# Changes to an antibody Fv against a DUF2914 domain-containing protein

The target is a DUF2914 domain-containing protein from Gammaproteobacteria: MCKTLVRAMVASALMLVFSLPAWAEGTIARAQFSTDVIDREPIDDIGPTVKVEYGEIQKVYFFTDLRDMSGTRVVHRWTLDGDSQAEVAFDIGGDRWRVWSSKRLLPGFDGKWAVEIVQDGEIIETRSFDYVDDY

The starting Fv, numbered sequentially along each chain: VH: EVQLVQSGAEVKKPGSSVKVSCKASGGTFRGIYISWVRQAPGQGLEWMGVIFTGYGITNYAQKFQGRVTITADESTSTAYMELSSLRSEDTAVYYCARGLYGYKALAYWGQGTLVTVSS VL: NFMLTQPHSVSESPGKTVTISCTRSSGNIGRYGVQWYQQRPGSAPTTVIYENNKRPSGVPDRFSGSIDSSSNSASLTISGLKTEDEADYYCQSASVIDFVLVFGGGTKLTVL

Computed backbone of the complex, before any changes:
Amino acid sequence: MCKTLVRAMVASALMLVFSLPAWAEGTIARAQFSTDVIDREPIDDIGPTVKVEYGEIQKVYFFTDLRDMSGTRVVHRWTLDGDSQAEVAFDIGGDRWRVWSSKRLLPGFDGKWAVEIVQDGEIIETRSFDYVDDY
Amino acid sequence: EVQLVQSGAEVKKPGSSVKVSCKASGGTFRGIYISWVRQAPGQGLEWMGVIFTGYGITNYAQKFQGRVTITADESTSTAYMELSSLRSEDTAVYYCARGLYGYKALAYWGQGTLVTVSS
Amino acid sequence: NFMLTQPHSVSESPGKTVTISCTRSSGNIGRYGVQWYQQRPGSAPTTVIYENNKRPSGVPDRFSGSIDSSSNSASLTISGLKTEDEADYYCQSASVIDFVLVFGGGTKLTVL
Repeated sequence: MCKTLVRAMVASALMLVFSLPAWAEGTIARAQFSTDVIDREPIDDIGPTVKVEYGEIQKVYFFTDLRDMSGTRVVHRWTLDGDSQAEVAFDIGGDRWRVWSSKRLLPGFDGKWAVEIVQDGEIIETRSFDYVDDY
Repeated sequence: EVQLVQSGAEVKKPGSSVKVSCKASGGTFRGIYISWVRQAPGQGLEWMGVIFTGYGITNYAQKFQGRVTITADESTSTAYMELSSLRSEDTAVYYCARGLYGYKALAYWGQGTLVTVSS
Repeated sequence: NFMLTQPHSVSESPGKTVTISCTRSSGNIGRYGVQWYQQRPGSAPTTVIYENNKRPSGVPDRFSGSIDSSSNSASLTISGLKTEDEADYYCQSASVIDFVLVFGGGTKLTVL
């Protein structure tokens, strides 16, 4: 997208400024993968590769710190190589809202894992890691 | 070297339950996948379910959900499949099988256990 | 879930080549691996192909597996056919999404 088109879209959105819903219906202050969530906080920040000894399970948490998203529905949609594995939905009830979900990484589920952050049906951010089995 | 040895044949009445054992030797028992597959007389192979040992994580084919229970005992290196509310159409040879890598490929098969359900 | 469809039976003469097909009803057949099992009468199955085209140790190289993405099918090919190859053959695939294994209906191979 060239700078002129971006500026033109902003200028053309002059009449659409009020019809540009707060696309920032809030912000994502933090988004990270972690080995655990304790006292509502992630204990570390892991990736981009998660290597696990064969025959062992690693539980991976996805933590998001959501700001100014009250009244919206946020989903963590977990995928493996593009295939949906799970969806965890949250009804956001405050202007500072921490939510997290998790998945167990079992042997044979190696590949590219991702979480799509979906707000009211729209993907607003995607984070990923590569799960590698030590086979 | 890896071996799976199953319990002997059983004759059961309709409405009863059967529990087939599968003793593993020649390898690590914790952290493996053991599937159960059955074969009715003259029919094909039918997957029933799987357990990831040590952690006790299971999944069952929808056809058997509610009637099958798969368990494992690490202290004896033995997996079990229990099928309840038996009917005549449950007459089959029941196999346990160990995954090669992960759950997808079955590399080692037990000898099979014939379960006959007759009134 | 999905289904795997195999021909009910195939036959061929010793020394010739036979191909057994396995067609998946939905989803990419090659993505999560196709296994092939041989079962002789009265015996437990044994693995002849895993992960689409790999042979376990001890399986002769005249056994081969392949994937045809355009028809969403797998094939087991047995060349130099021997009378001891007479058996039932099952394809099998998996779903990563729901942790499930599915077998094809089986193919009886007759060697005449």

All structures and outcomes here are computed rather than measured, and real binding may differ.

## Step 1: light-chain I97T

Light-chain I97, in CDR-L3, rests against target D83. Does I97T weaken the interaction? No, the predicted interaction is essentially unaffected. Threonine only grazes target S84 and Q85, so the original contact probably contributes little. The starting design remains the template, the best design so far, on which changes are made.

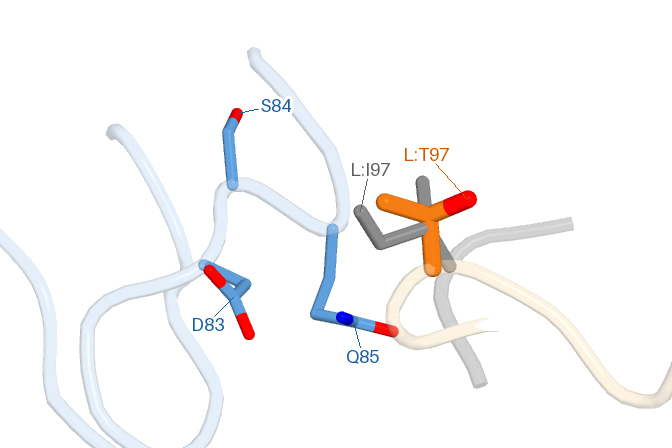
Light-chain I97T, with the old side chain gray, the new one orange, and target D83, S84 and Q85 blue. Here and below, any dashes link polar atoms that lie close in one sampled model; the text counts only contacts that most of the models share.

## Step 2: heavy-chain Y101R + light-chain Y32K

Heavy-chain Y101, in CDR-H3, lies against target Y54, D133 and Y135 and hydrogen-bonds to D110 and D133. Light-chain Y32, in CDR-L1, hydrogen-bonds to target D83. Does Y101R + Y32K compromise recognition? No, predicted recognition improves, and both changes enter the template.

Arginine keeps contact with target Y54 and Y135, while lysine forms a salt bridge with target D81. Positive charge probably suits these acidic surroundings, though neither change can be credited alone.

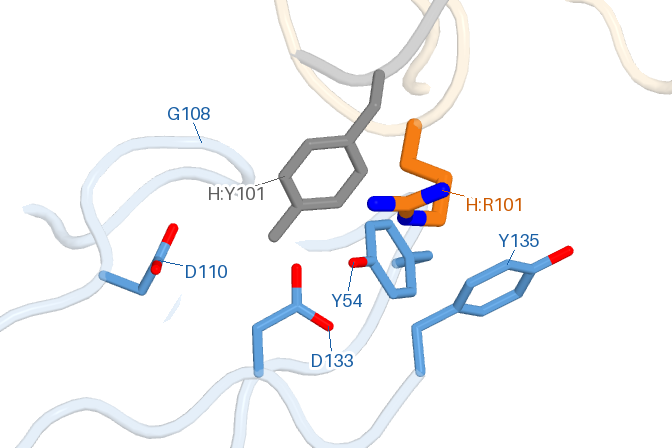
Heavy-chain Y101R with target Y54, D110, D133 and Y135.

## Step 3: heavy-chain Y55V

Heavy-chain Y55, in CDR-H2, hydrogen-bonds to target E56 and touches target I57. Would Y55V strengthen the binder's grip? No, it weakens the modelled grip, and the template stays. Valine still reaches target I57 but loses E56, perhaps because it is too short to span this loop.

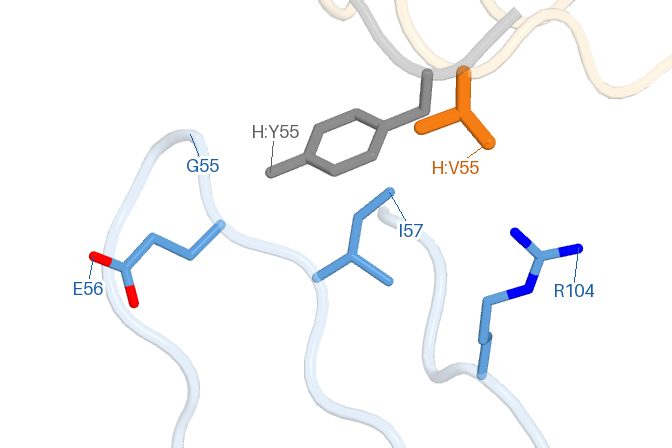
Heavy-chain Y55V with target G55, E56, I57 and R104.

## Step 4: heavy-chain R101K

Heavy-chain R101 contacts target Y54 and Y135. Is R101K a gain-of-affinity substitution? No, predicted affinity is about the same, so arginine stays. Lysine retains only the Y135 contact, and light-chain R31 stops packing against target D81. The shared positive charge may matter more than the exact shape.

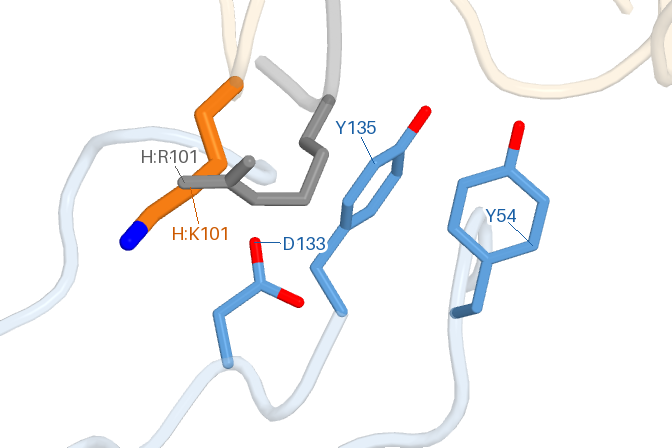
Heavy-chain R101K with target Y54, D133 and Y135.

## Step 5: heavy-chain K104R

Heavy-chain K104, in CDR-H3, hydrogen-bonds to the backbone of target G108. Does K104R weaken the interaction? No, the computed interaction hardly shifts. Arginine preserves both the bond and the charge, which likely explains the tie. The template keeps lysine.

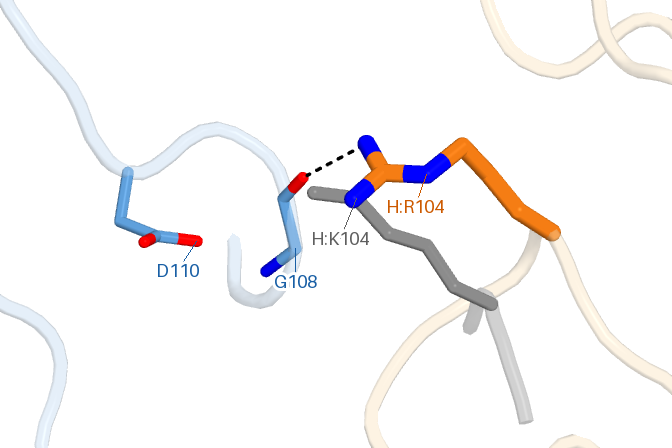
Heavy-chain K104R with target G108 and D110.

## Step 6: heavy-chain Y55W

Heavy-chain Y55 hydrogen-bonds to target E56 and leans on target I57. Does Y55W compromise recognition? No, predicted recognition is essentially unaffected, and tyrosine stays. Tryptophan lacks the hydrogen bond but covers target G55, E56 and I57. Alongside the valine result, this suggests that a broad aromatic surface matters more than that bond.

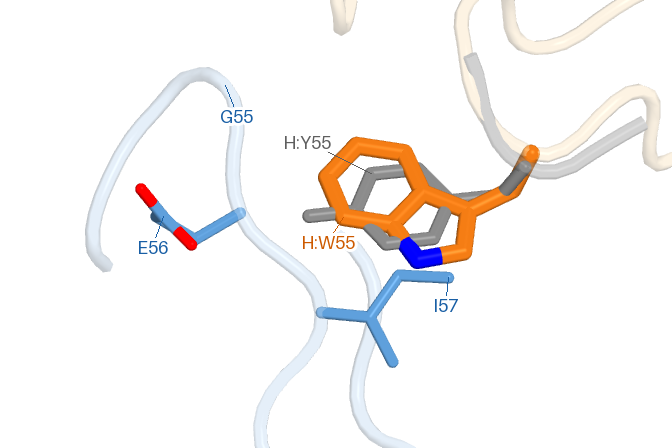
Heavy-chain Y55W with target G55, E56 and I57.

## Step 7: heavy-chain K104N

Heavy-chain K104 still bonds to the target G108 backbone. Would K104N strengthen the grip? No, predicted binding stays roughly where it was, and the template is unchanged. Asparagine makes no lasting target contact. Meanwhile, light-chain F99 gains target L106, and light-chain R31 loses its packing against target D81. The lysine's hydrogen bond appears dispensable.

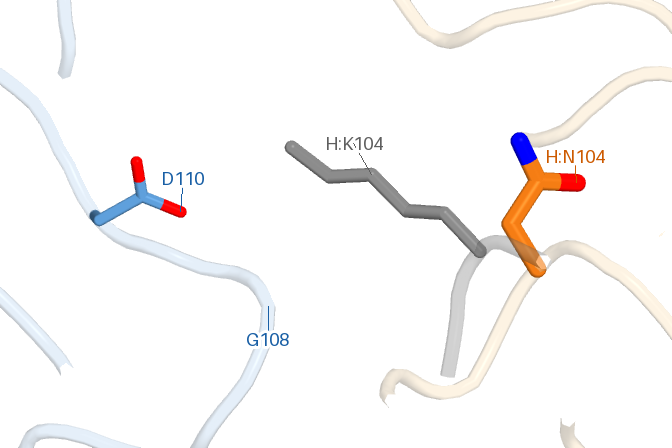
Heavy-chain K104N with target G108 and D110.

## Step 8: heavy-chain F52D

Heavy-chain F52, in CDR-H2, sits against target I57, L106 and P107. Is F52D a gain-of-affinity substitution? No, it sharply reduces predicted affinity, so phenylalanine stays. The variant cannot be placed reliably on the target, leaving its contacts unknown. A small, charged side chain is probably a poor substitute for a ring on this hydrophobic patch.

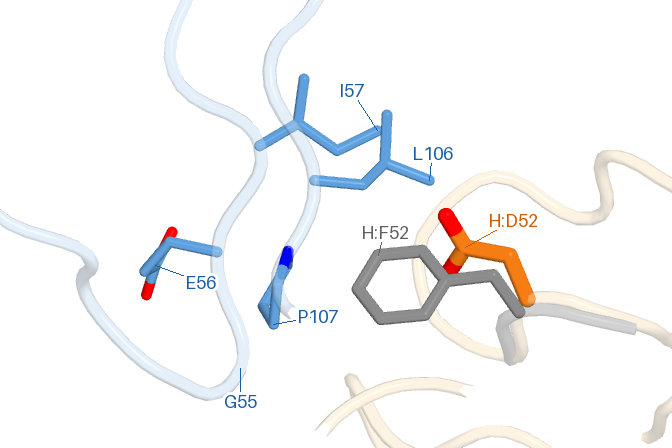
Heavy-chain F52D, laid onto the template's pose, with target I57, L106 and P107.

## Step 9: heavy-chain I57E + light-chain F99L

Heavy-chain I57, in CDR-H2, touches target R104 and L106, and light-chain F99, in CDR-L3, meets target F109. Does I57E + F99L weaken the interaction? Yes, the predicted interaction weakens, and neither change is kept.

Glutamate forms a salt bridge with target R104 and still touches L106, while leucine retains target F109. Heavy-chain F52 and K104 even gain packing, so the contacts do not explain the loss. Partly burying a charge may be costly, but either change could be responsible.

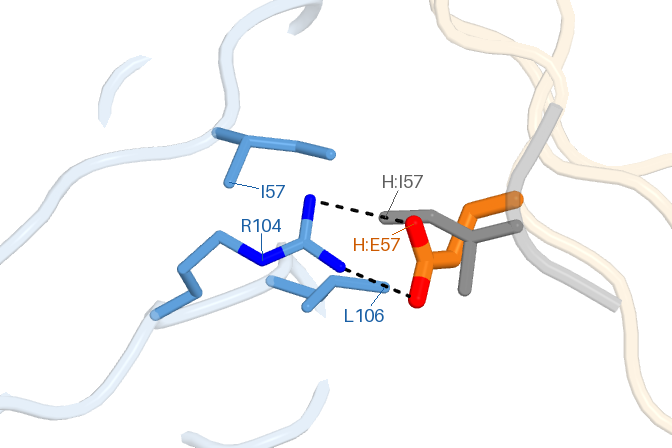
Heavy-chain I57E with target I57, R104 and L106.

## Step 10: heavy-chain R101E + Y103F

In CDR-H3, heavy-chain R101 contacts target Y54 and Y135, and heavy-chain Y103 contacts target G108 and F109. Does R101E + Y103F compromise recognition? Yes, predicted recognition is severely compromised, and the template stands. No dependable bound arrangement emerges. Glutamate may be repelled by target D110 and D133, although this pair alone cannot separate the two changes.

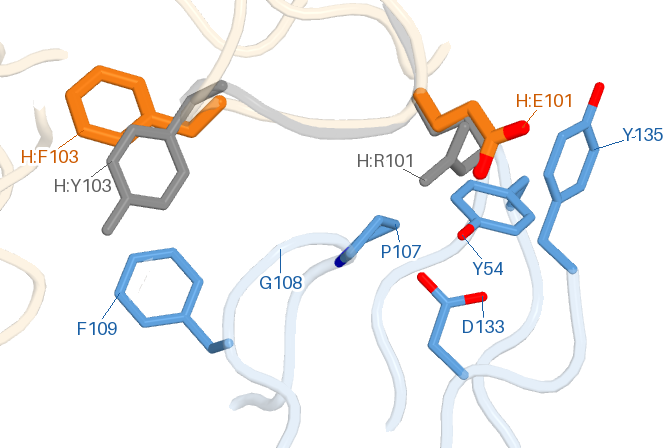
Heavy-chain R101E + Y103F, laid onto the template's pose, with target Y54, G108, F109, D133 and Y135.

## Step 11: heavy-chain Y103F

Heavy-chain Y103 rests on target G108 and F109. Would Y103F alone strengthen the grip? Yes, it strengthens predicted binding and joins the template. This points to R101E as the liability in step 10.

Phenylalanine keeps both contacts. Heavy-chain K104 trades its hydrogen bond to target G108 for packing there and a salt bridge with D110, and light-chain I97 gains target L80. Heavy-chain Y55 and light-chain R31 lose their hydrogen bonds. A ring without the hydroxyl may settle more easily into this nonpolar spot.

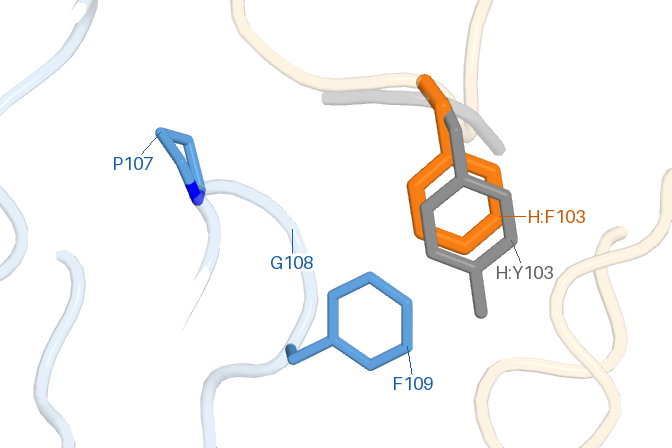
Heavy-chain Y103F with target P107, G108 and F109.

## Step 12: light-chain F99I

Light-chain F99 lies against target F109. Is F99I a gain-of-affinity substitution? No, computed affinity is essentially unchanged, so phenylalanine stays. Isoleucine also reaches target F109, suggesting that a ring is optional here. Elsewhere, new polar contacts, including a salt bridge from heavy-chain R101 to target D133, may offset packing lost by heavy-chain I57 and light-chain I97.

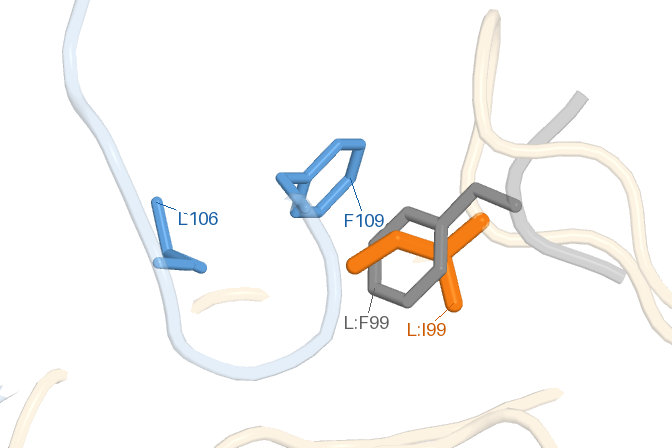
Light-chain F99I with target L106 and F109.

## Step 13: heavy-chain R101W + light-chain I97L

Heavy-chain R101 touches target Y54 and Y135, and light-chain I97 touches target L80 and D83. Does R101W + I97L weaken the interaction? Yes, the modelled interaction weakens, and both changes are dropped.

Tryptophan only brushes target Y135, and leucine skims target S84 and Q85, although heavy-chain Y55 regains its bond to target E56. Since light-chain I97T is tolerated in step 1, losing arginine seems the likelier cause, but neither change is isolated.

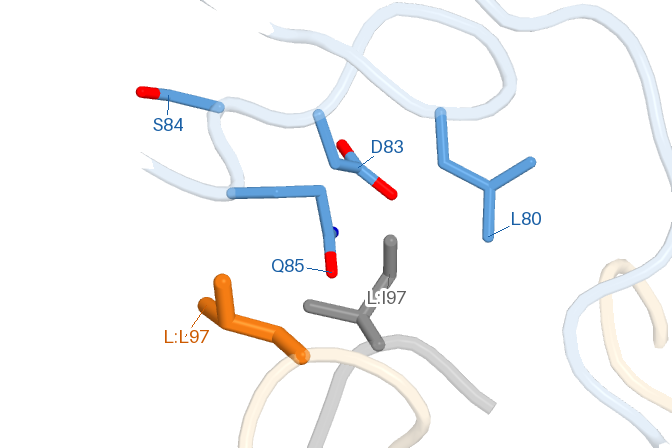
Light-chain I97L with target L80, D83, S84 and Q85.

## Step 14: heavy-chain F103M

Heavy-chain F103 covers target G108 and F109. Does F103M compromise recognition? Yes, predicted recognition suffers greatly, and the template keeps phenylalanine. Methionine finds no stable contact, and light-chain I97 loses target L80, though heavy-chain Y55 and K104 recover their hydrogen bonds. A flexible side chain apparently cannot replace the flat ring.

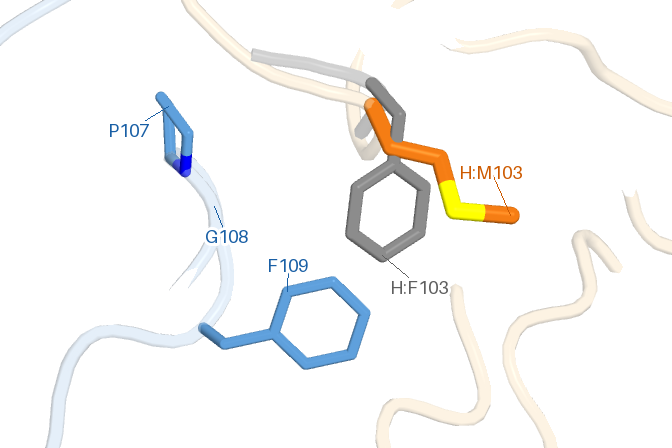
Heavy-chain F103M with target P107, G108 and F109.

## Step 15: heavy-chain G102N

Heavy-chain G102, in CDR-H3, makes only glancing contact with target Y54 and P107. Would G102N strengthen the grip? Yes, binding is expected to strengthen, and the change enters the template.

Asparagine fits against target P107 and G108. Heavy-chain F52 gains target E56 and L106, and heavy-chain Y55 again hydrogen-bonds to E56. The added side chain probably fills space that glycine leaves empty.

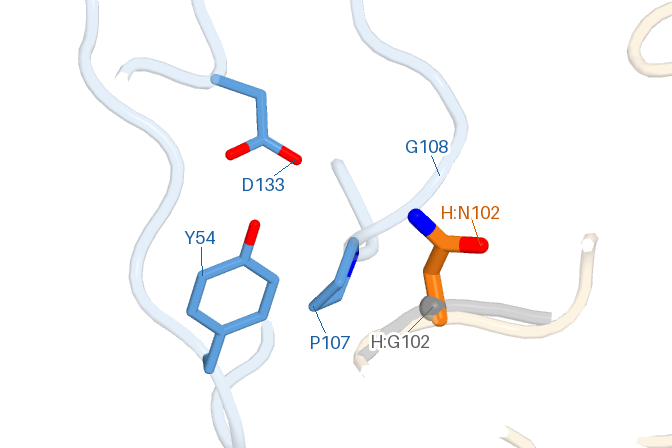
Heavy-chain G102N with target Y54, P107, G108 and D133.

## Heavy-chain Y101R + G102N + Y103F with light-chain Y32K

The best design overall carries these changes, has a confidently modelled interface, and is predicted to bind far better than the start.

Its sequence: VH: EVQLVQSGAEVKKPGSSVKVSCKASGGTFRGIYISWVRQAPGQGLEWMGVIFTGYGITNYAQKFQGRVTITADESTSTAYMELSSLRSEDTAVYYCARGLRNFKALAYWGQGTLVTVSS VL: NFMLTQPHSVSESPGKTVTISCTRSSGNIGRKGVQWYQQRPGSAPTTVIYENNKRPSGVPDRFSGSIDSSSNSASLTISGLKTEDEADYYCQSASVIDFVLVFGGGTKLTVL

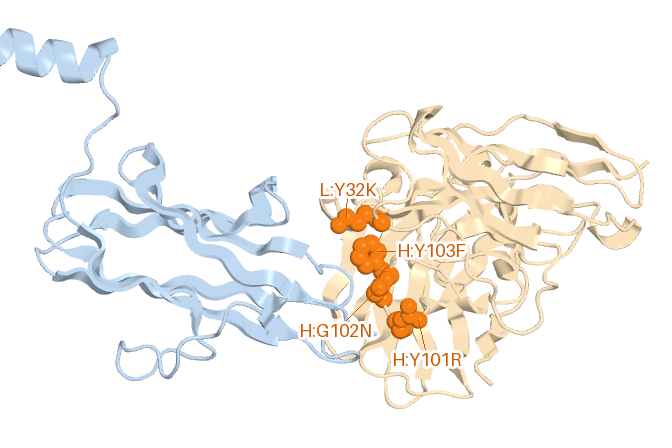
The final complex, with the target pale blue, the binder pale orange and the side chains that differ from the start as orange spheres.

## What this target wants from a binder

The predictions favor close packing around the target loop from L106 to F109. Aromatic rings at heavy-chain 52 and 103 appear to carry the interface, with phenylalanine the best tried at each. Heavy-chain N102 adds to that packing, and heavy-chain 55 favors a large ring against target E56 and I57. Heavy-chain Y33 and light-chain V96 also contact the central loop but are never varied.

Near the target's aspartates, the predictions favor arginine or lysine at heavy-chain 101, together with lysine at light-chain 32. Heavy-chain 104 and light-chain 97 and 99 tolerate the single changes tried.

They disfavor aspartate at heavy-chain 52, valine at 55 and methionine at 103. Glutamate at heavy-chain 101 very likely belongs with these, while heavy-chain I57E + light-chain F99L and heavy-chain R101W + light-chain I97L can be judged unfavorable only as pairs.